Client: The target is the Carrier domain-containing protein from Chlorobiaceae: MASLSKDEIREQLLRYLDETFPLFDPEAPDDTPMTEHGVDSLGTTNIVVHLEQRYLIRIDDSEITRANLGSVGALANFLDAKLNA

The starting nanobody is: QVQLVESGGGLVQAGGSLRLSCVVSGSISSSDAMGWYRQAPGKQRELVAAIHGGGGTNYVDSVKGRFTISKDNAKKTVYLQMNSLKPEDTADYFCNLQRLTTEDNGVWGQGTQVTVSS

Computed backbone of the complex, before any changes:
Amino acid sequence: MASLSKDEIREQLLRYLDETFPLFDPEAPDDTPMTEHGVDSLGTTNIVVHLEQRYLIRIDDSEITRANLGSVGALANFLDAKLNA
Amino acid sequence: QVQLVESGGGLVQAGGSLRLSCVVSGSISSSDAMGWYRQAPGKQRELVAAIHGGGGTNYVDSVKGRFTISKDNAKKTVYLQMNSLKPEDTADYFCNLQRLTTEDNGVWGQGTQVTVSS
């Protein structure tokens, strides 16, 4: 039974991204590529470290992919699966 | 106000076992995530094992098959069973609690030292 809903996950991600990345648009569609928000490879690393520390998860190098981390929607799905696995 | 108290550290010979405990005092939610970090001298603190409200666990590769994280919700306690200990497991071990449904900062214990002699 999941203790944190996907909607709550999404809201937490939006706050973090908006606070961290100056070009992030919280009103953009959830499938907007992170690169359109100005997130480069360093930004991706910041996201991974944040997720690992905030949610007590481990993200393997093989999981650092566009399918997992490439949009707000992908991040929300990925984190939901990690917390409920 | 939540506090974490670790215990169970000590000196042990390689191949031995220890069980660390982390008792939570104060208010805790079943949705909270808890885990163990370790920090060896001159190294960055690393996540060793974590357990989430739904029972899911994760481990750093170097401890898989040797360490087991578990929890007892009634006792508000998280355990780390450490078997087949190696000298490279020597570190300060810290309990950490993350409140996933709030914006509160995570809570850290003060740590318990594990020393594995060869």
């Amino acid at each position: 039974m999941a203790s944190l809903s996907k909607d709550e996950i999404r809201e937490q991600l939006l706050r973090y991204l908006d606070e961290t990345f100056p070009l992030f648009d919280p009103e953009a569609p959830d499938d907007t590529p992170m690169t359109e928000h100005g997130v480069d490879s360093l930004g991706t690393t910041n996201i991974v470290v944040h997720l690992e520390q905030r949610y007590l998860i481990r993200i393997d190098d093989s999981e650092i992919t566009r399918a997992n981390l490439g949009s707000v929607g992908a991040l929300a799905n990925f984190l939901d699966a990690k917390l409920n696995a | 106000q939540v506090q974490l108290v670790e215990s169970g550290g000590g000196l042990v010979q390689a191949g031995g076992s220890l069980r660390l405990s982390c008792v939570v005092s104060g208010s805790i939610s079943s949705s909270d995530a808890m885990g163990w970090y370790r920090q060896a001298p001159g190294k960055q603190r690393e996540l060793v094992a974590a357990i989430h409200g739904g029972g899911g666990t994760n481990y750093v590769d170097s401890v898989k098959g040797r360490f087991t994280i578990s929890k007892d919700n009634a006792k508000k306690t998280v355990y780390l069973q450490m078997n087949s200990l190696k000298p490279e497991d020597t570190a300060d071990y810290f309990c950490n609690l993350q409140r996933l449904t709030t914006e509160d900062n995570g809570v850290w214990g003060q740590g318990t030292q594990v020393t594995v002699s060869s």

Consultant: Every structure and binding effect discussed here is a computed prediction, not a measurement.

Client: Numbering sequentially along each chain, what does N96Y in the binder's CDR3 do?

Consultant: Predicted affinity is essentially unchanged, so the starting design remains the incumbent. Asn96 only grazes target Leu56, whereas tyrosine packs against it. However, binder Tyr37 loses its contact with that leucine, and such trades may cancel out.

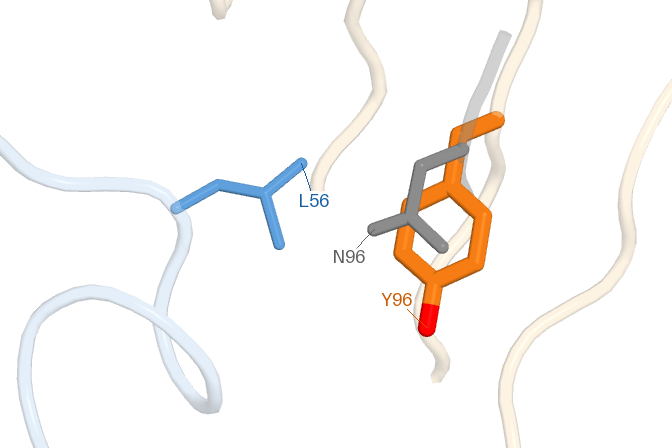
N96Y is shown beside target Leu56, with the old side chain gray, the new one orange and the target blue. Only one of the repeated predictions is pictured each time, with dashes for its possible hydrogen bonds; the text follows the consensus of the predictions, so the two can differ.

Client: What about M34V+G53A+N58T?

Consultant: Computed binding goes down, and the incumbent stays. Originally, CDR1 Met34 skims target Leu56, CDR2 Gly53 makes no consistent contact, and CDR2 Asn58 hydrogen-bonds to the Leu56 backbone. The variant has no reliable bound structure, so the cause is unclear.

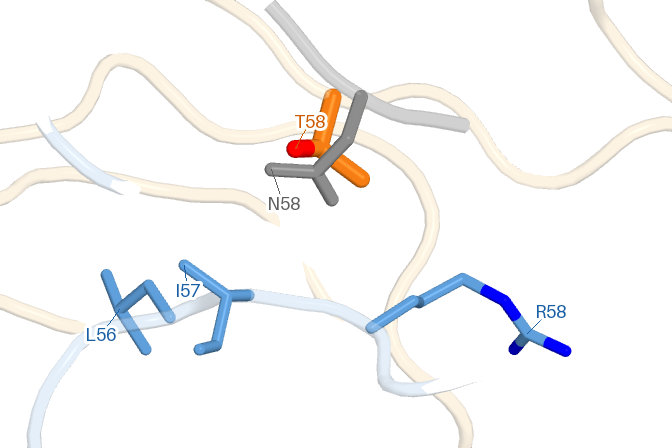
N58T is shown with target Leu56, Ile57 and Arg58.

Client: And H52Y+G56S+T101A?

Consultant: Predicted affinity increases, making this the incumbent. In CDR2, His52 hydrogen-bonds to the backbone of target Tyr55 and Leu56; Tyr52 keeps the Leu56 bond and rests against target Leu83. Binder Ser56 bonds to the Leu83 backbone, where glycine offers nothing steady, while binder Asn58 loses its bond. CDR3 position 101 stays peripheral. Engaging Leu83 plausibly helps, though the mutations are not separated here.

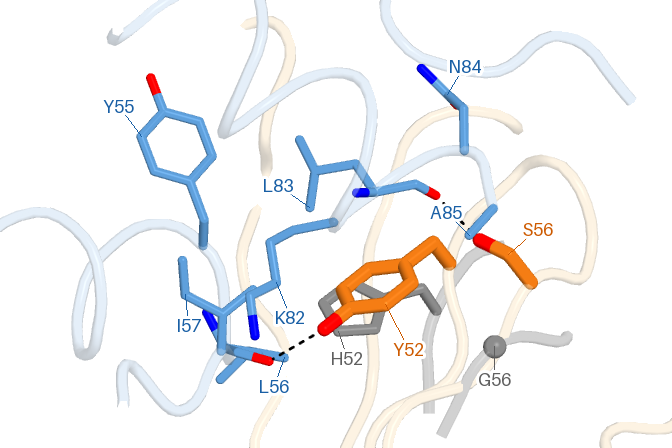
H52Y and G56S are shown with target Tyr55, Leu56 and Leu83.

Client: How does G35R in CDR1 fare?

Consultant: It is predicted to bind far worse and is dropped. Binder Gly35 lies just within reach of target Leu56. The variant cannot be placed with confidence, but a long, charged arginine probably finds no room beside that hydrophobic side chain.

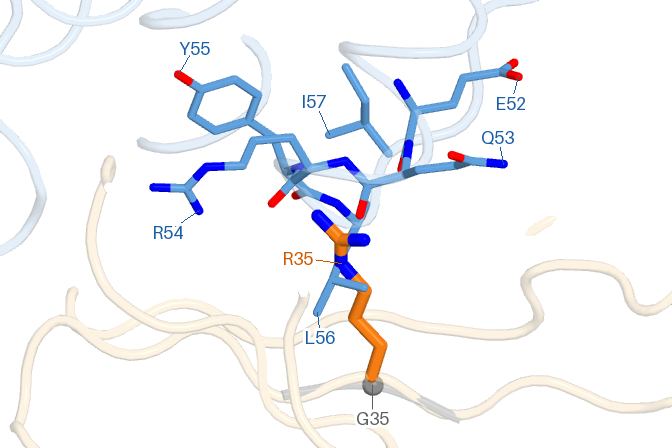
G35R is laid onto the earlier design's pose, near target Arg54, Tyr55 and Leu56.

Client: What does N96Y do on the present incumbent?

Consultant: Computed binding goes up, and Tyr96 is carried forward. Both side chains pack against target Leu56, but the ring offers more nonpolar surface. Binder Tyr37 again loses contact, while binder Tyr52 and Gln98 gain hydrogen bonds to the target's Tyr55 backbone and Arg54, respectively. The mutation's value apparently depends on its neighbors.

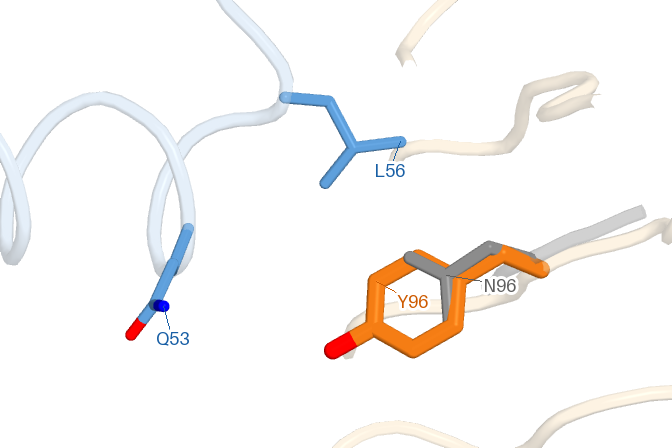
N96Y is shown with target Gln53 and Leu56.

Client: What happens with S56G in CDR2?

Consultant: Predicted affinity decreases, so binder Ser56 stays. Serine bonds to the backbone of target Leu83 and touches target Asn84, whereas glycine merely brushes target Ala85. Binder Asn58 also loses a bond to the target's Lys82 backbone. This suggests that serine helps fasten CDR2 to the target's C-terminal end.

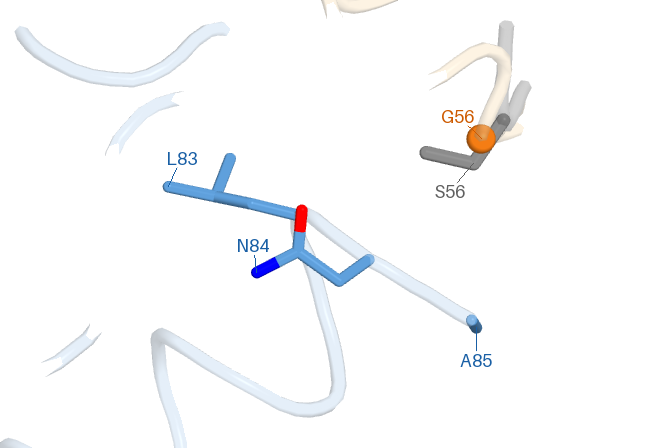
S56G is shown with target Leu83, Asn84 and Ala85.

Client: And L100F in CDR3?

Consultant: Computed binding holds level, and the incumbent keeps Leu100. Either residue packs against target Leu4, Arg54 and Tyr55 and uses its backbone to bond to target Gln12 and Arg54. The ring seems tolerated, but finds no new partner.

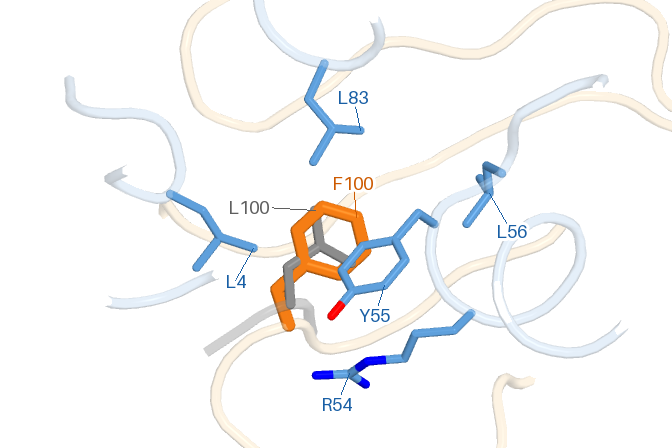
L100F is shown with target Leu4, Arg54, Tyr55 and Leu83.

Client: What about Q98K, in the same loop?

Consultant: This variant is predicted to bind better and becomes the incumbent. Gln98 hydrogen-bonds to target Arg54 and lies against target Leu56; lysine packs against both, despite bringing its positive charge near the arginine. Binder Glu103 gains a salt bridge to Arg54, which may offset the repulsion. Binder Ser56 also moves its bond from target Leu83 to Ala85.

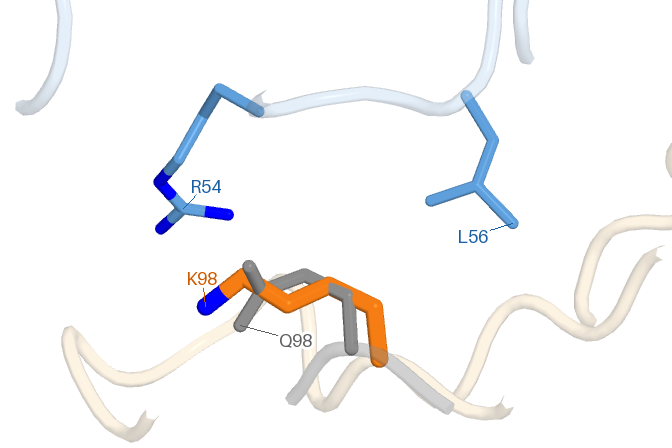
Q98K is shown with target Arg54 and Leu56.

Client: How does K98N compare?

Consultant: Computed binding goes down, so Lys98 remains. Asparagine bonds to the backbone of target Arg54 but gives up the packing against that residue and target Leu56, and binder Glu103 loses its bridge to Arg54. Lysine's long aliphatic stem may matter more than a hydrogen bond here.

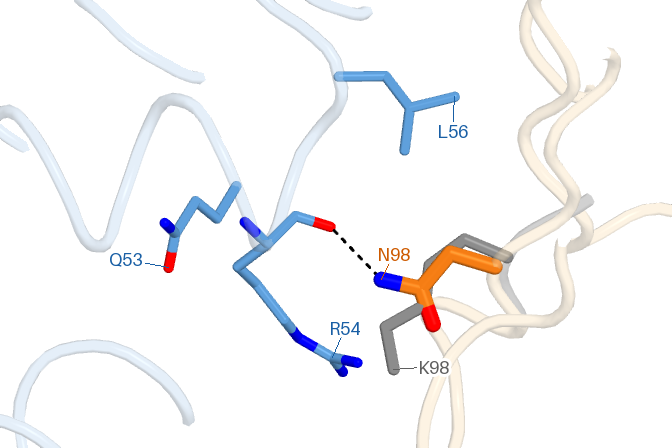
K98N is shown with target Gln53, Arg54 and Leu56.

Client: What comes of S56D+L100M?

Consultant: Predicted affinity decreases sharply, and neither mutation is kept. In the incumbent, Ser56 bonds to the backbone of target Ala85, and Leu100 nestles among target Leu4, Tyr55 and Leu83. No dependable complex emerges for the variant. Aspartate may be repelled by the target's terminal carboxylate, or flexible methionine may pack less well.

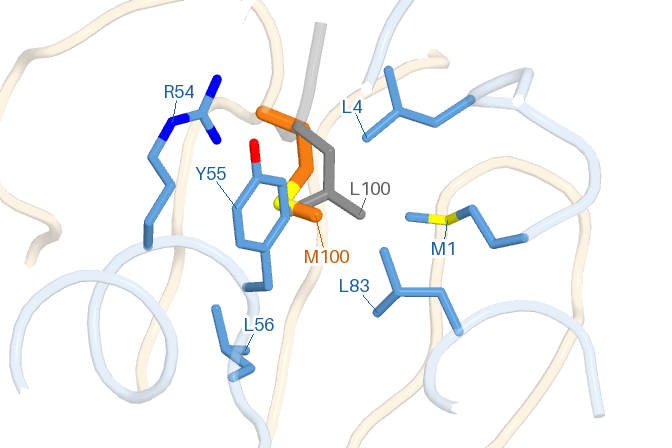
L100M is shown with target Leu4, Tyr55 and Leu83.

Client: And A101H in CDR3?

Consultant: Predicted affinity hardly moves, so Ala101 stays. Alanine skims target Leu4, Gln12 and Arg54, while histidine packs against Leu4 and hydrogen-bonds to target Glu8. At the rim, such a bond may simply replace one with water.

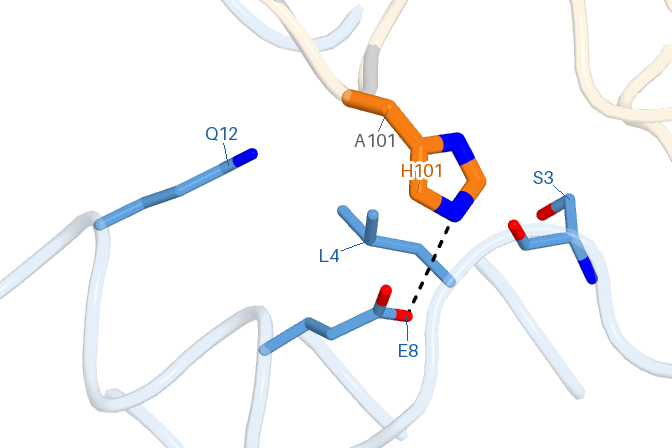
A101H is shown with target Leu4, Glu8 and Gln12.

Client: What about two aromatics there, A101F+T102W?

Consultant: The pair is predicted to bind worse and is set aside. Phe101 leans on target Leu4 and Glu8, and Trp102 keeps the bond that threonine's backbone makes to target Arg54. But binder Glu103 loses its Arg54 bridge, and binder Ser56 its bond to target Ala85. The added bulk may disturb more useful contacts than it creates.

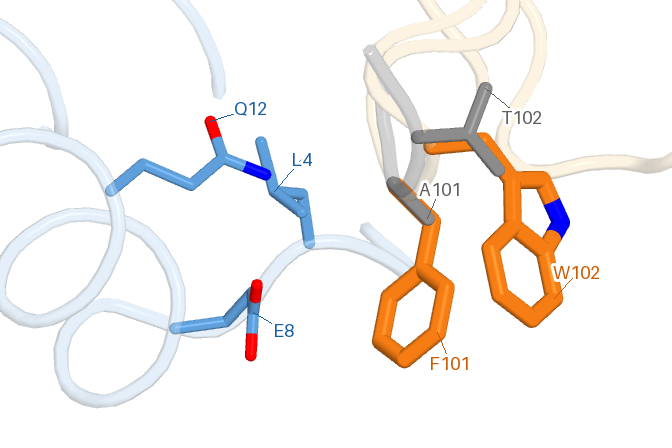
A101F and T102W are shown with target Leu4, Glu8 and Gln12.

Client: How does S30N+G35L in CDR1 do?

Consultant: Computed binding goes down steeply, leaving the incumbent in place. Binder Ser30 touches target Met1 and bonds to the backbone of target Ala2, while binder Gly35 borders target Leu56. The variant's placement is uncertain. Crowding at position 35 would fit the G35R result, though S30N may contribute.

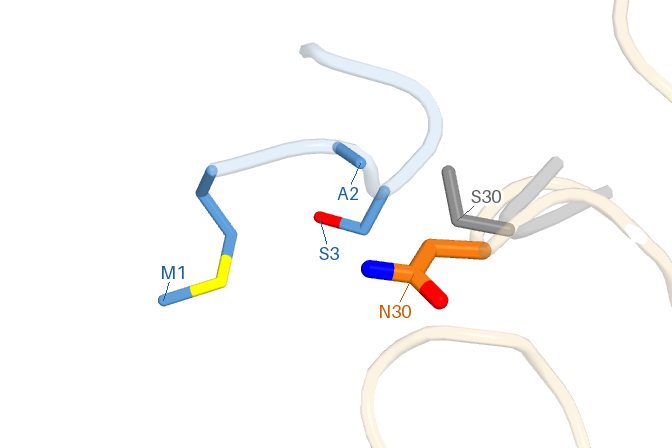
S30N is shown with target Met1, Ala2 and Ser3.

Client: And Y96N+A101T, restoring two starting residues?

Consultant: Predicted affinity decreases greatly, so both are rejected. Binder Asn96 barely reaches target Leu56, against which tyrosine packs, while position 101 has the same faint contacts either way. Since N96Y alone helps once Tyr52 and its companion mutations are present, losing the ring is the likelier cause.

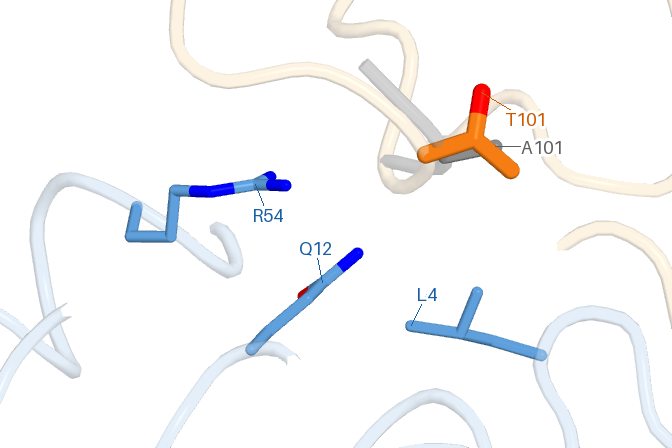
A101T is shown with target Leu4, Gln12 and Arg54.

Client: What does R99N+E103D in CDR3 do?

Consultant: Computed binding goes up, giving a new incumbent. The contacts do not explain it: binder position 99 still grazes target Arg54, and Asp103, like glutamate, forms salt bridges with target Arg15 and Arg54. Removing a positive charge near those arginines might help, as might the shorter acid.

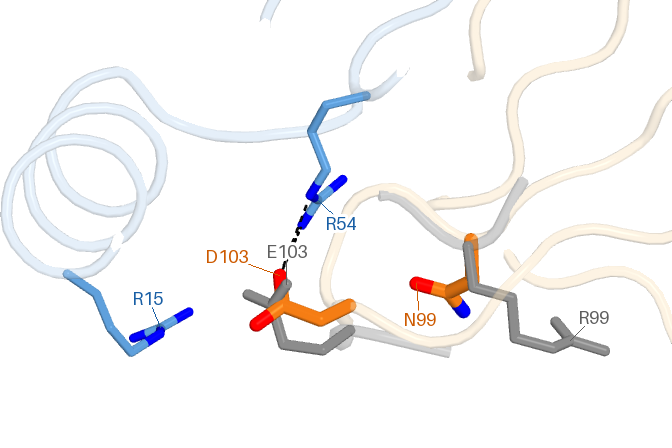
R99N and E103D are shown with target Arg15 and Arg54.

Client: What about A33I in CDR1?

Consultant: It is predicted to bind much worse, and Ala33 stays. Alanine sits against target Leu56; isoleucine also reaches target Tyr55, and other contacts appear nearby. Yet binder Lys98 loses its packing against target Arg54, as does binder Leu100 against target Leu83. The branched side chain may wedge CDR3 out of position.

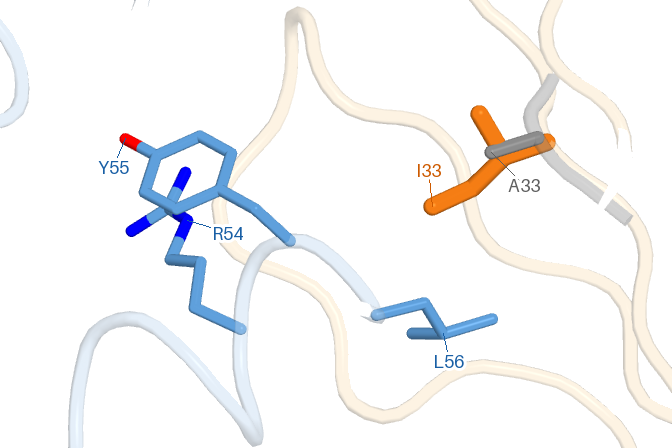
A33I is shown with target Arg54, Tyr55 and Leu56.

Client: And A33Y+G54F+K98R?

Consultant: Computed binding goes down a long way, and the incumbent stands. The mutations enlarge binder Ala33 beside target Leu56, CDR2 Gly54 near target Met1 and Ser3, and binder Lys98 against target Arg54. Without a trustworthy bound structure the blame cannot be divided, although A33I makes crowding at position 33 plausible.

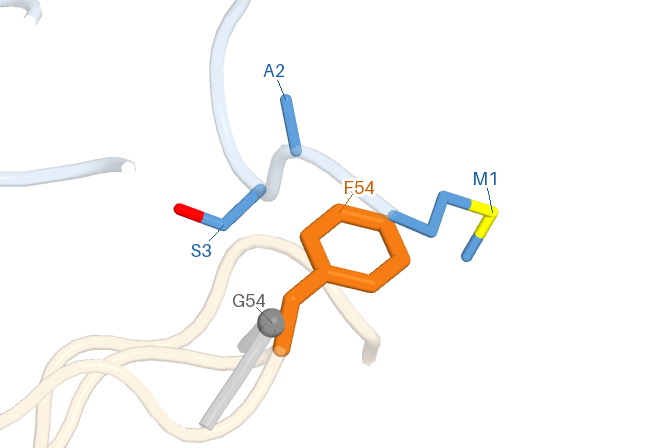
G54F is laid onto the earlier design's pose, near target Met1, Ala2 and Ser3.

Client: How does K98W fare?

Consultant: Predicted affinity decreases drastically, so the binder keeps Lys98. The variant has no convincing docked arrangement. A broad, rigid indole probably cannot fit where slender lysine lies along target Arg54 and Leu56.

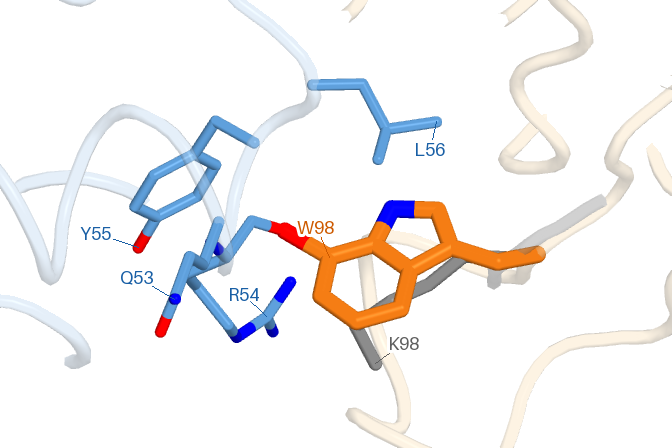
K98W is shown with target Gln53, Arg54, Tyr55 and Leu56.

Client: What happens with S31T+G54S?

Consultant: The variant is predicted to bind better and takes over as incumbent. In CDR1, Thr31 packs against target Ser3, which serine only brushes. In CDR2, Ser54 trades glycine's glancing contacts with target Met1 and Ser3 for a hydrogen bond to the backbone of target Leu83. Either small addition could account for the gain.

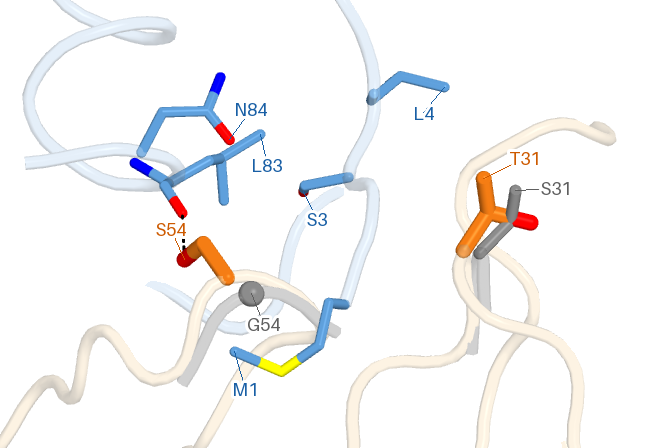
S31T and G54S are shown with target Met1, Ser3 and Leu83.

Client: Which design comes out best overall?

Consultant: That one, with predicted affinity far above the start. It carries S31T+H52Y+G54S+G56S+N96Y+Q98K+R99N+T101A+E103D, and its sequence is: QVQLVESGGGLVQAGGSLRLSCVVSGSISSTDAMGWYRQAPGKQRELVAAIYGSGSTNYVDSVKGRFTISKDNAKKTVYLQMNSLKPEDTADYFCYLKNLATDDNGVWGQGTQVTVSS

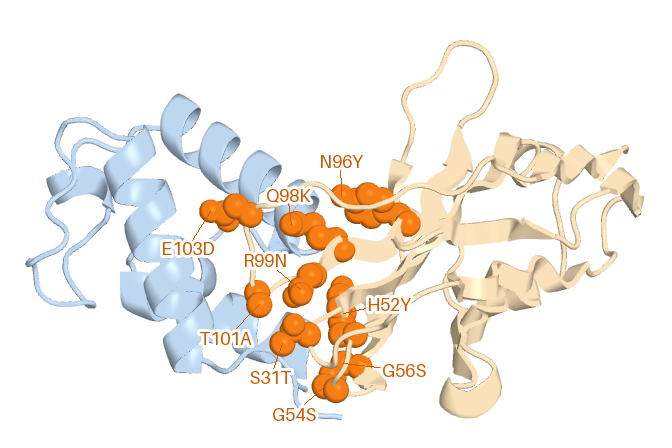
The whole final complex is shown with the target pale blue, the binder pale orange and the side chains that differ from the start as orange spheres.

Client: So what does this target want from a binder?

Consultant: The predictions favor a snug enclosure for target Leu56, built from the binder's small Ala33 and Ala50, aromatic Tyr96 and long, slender Lys98, with Gly35 apparently leaving room. In CDR2 they favor Tyr52, which bonds to the Leu56 backbone and packs against target Leu83, and small hydroxyl side chains at binder positions 54 and 56 to bond with the target's C-terminal backbone.

In CDR3 they favor a hydrophobic leucine or phenylalanine at 100, against target Tyr55, and an acid at 103, facing target Arg54. Backbone bonds from binder Leu100 and Thr102 also hold that arginine. At the edge, binder Ser30 and Thr31 meet the target's N-terminus.

They argue against enlarging binder positions 33 or 35, putting asparagine or tryptophan at 98, or removing the serine at 56. Added bulk around binder positions 101 and 102 brings no predicted benefit. Extra contacts seem worthwhile only when they preserve the fit around target Arg54, Leu56 and Leu83.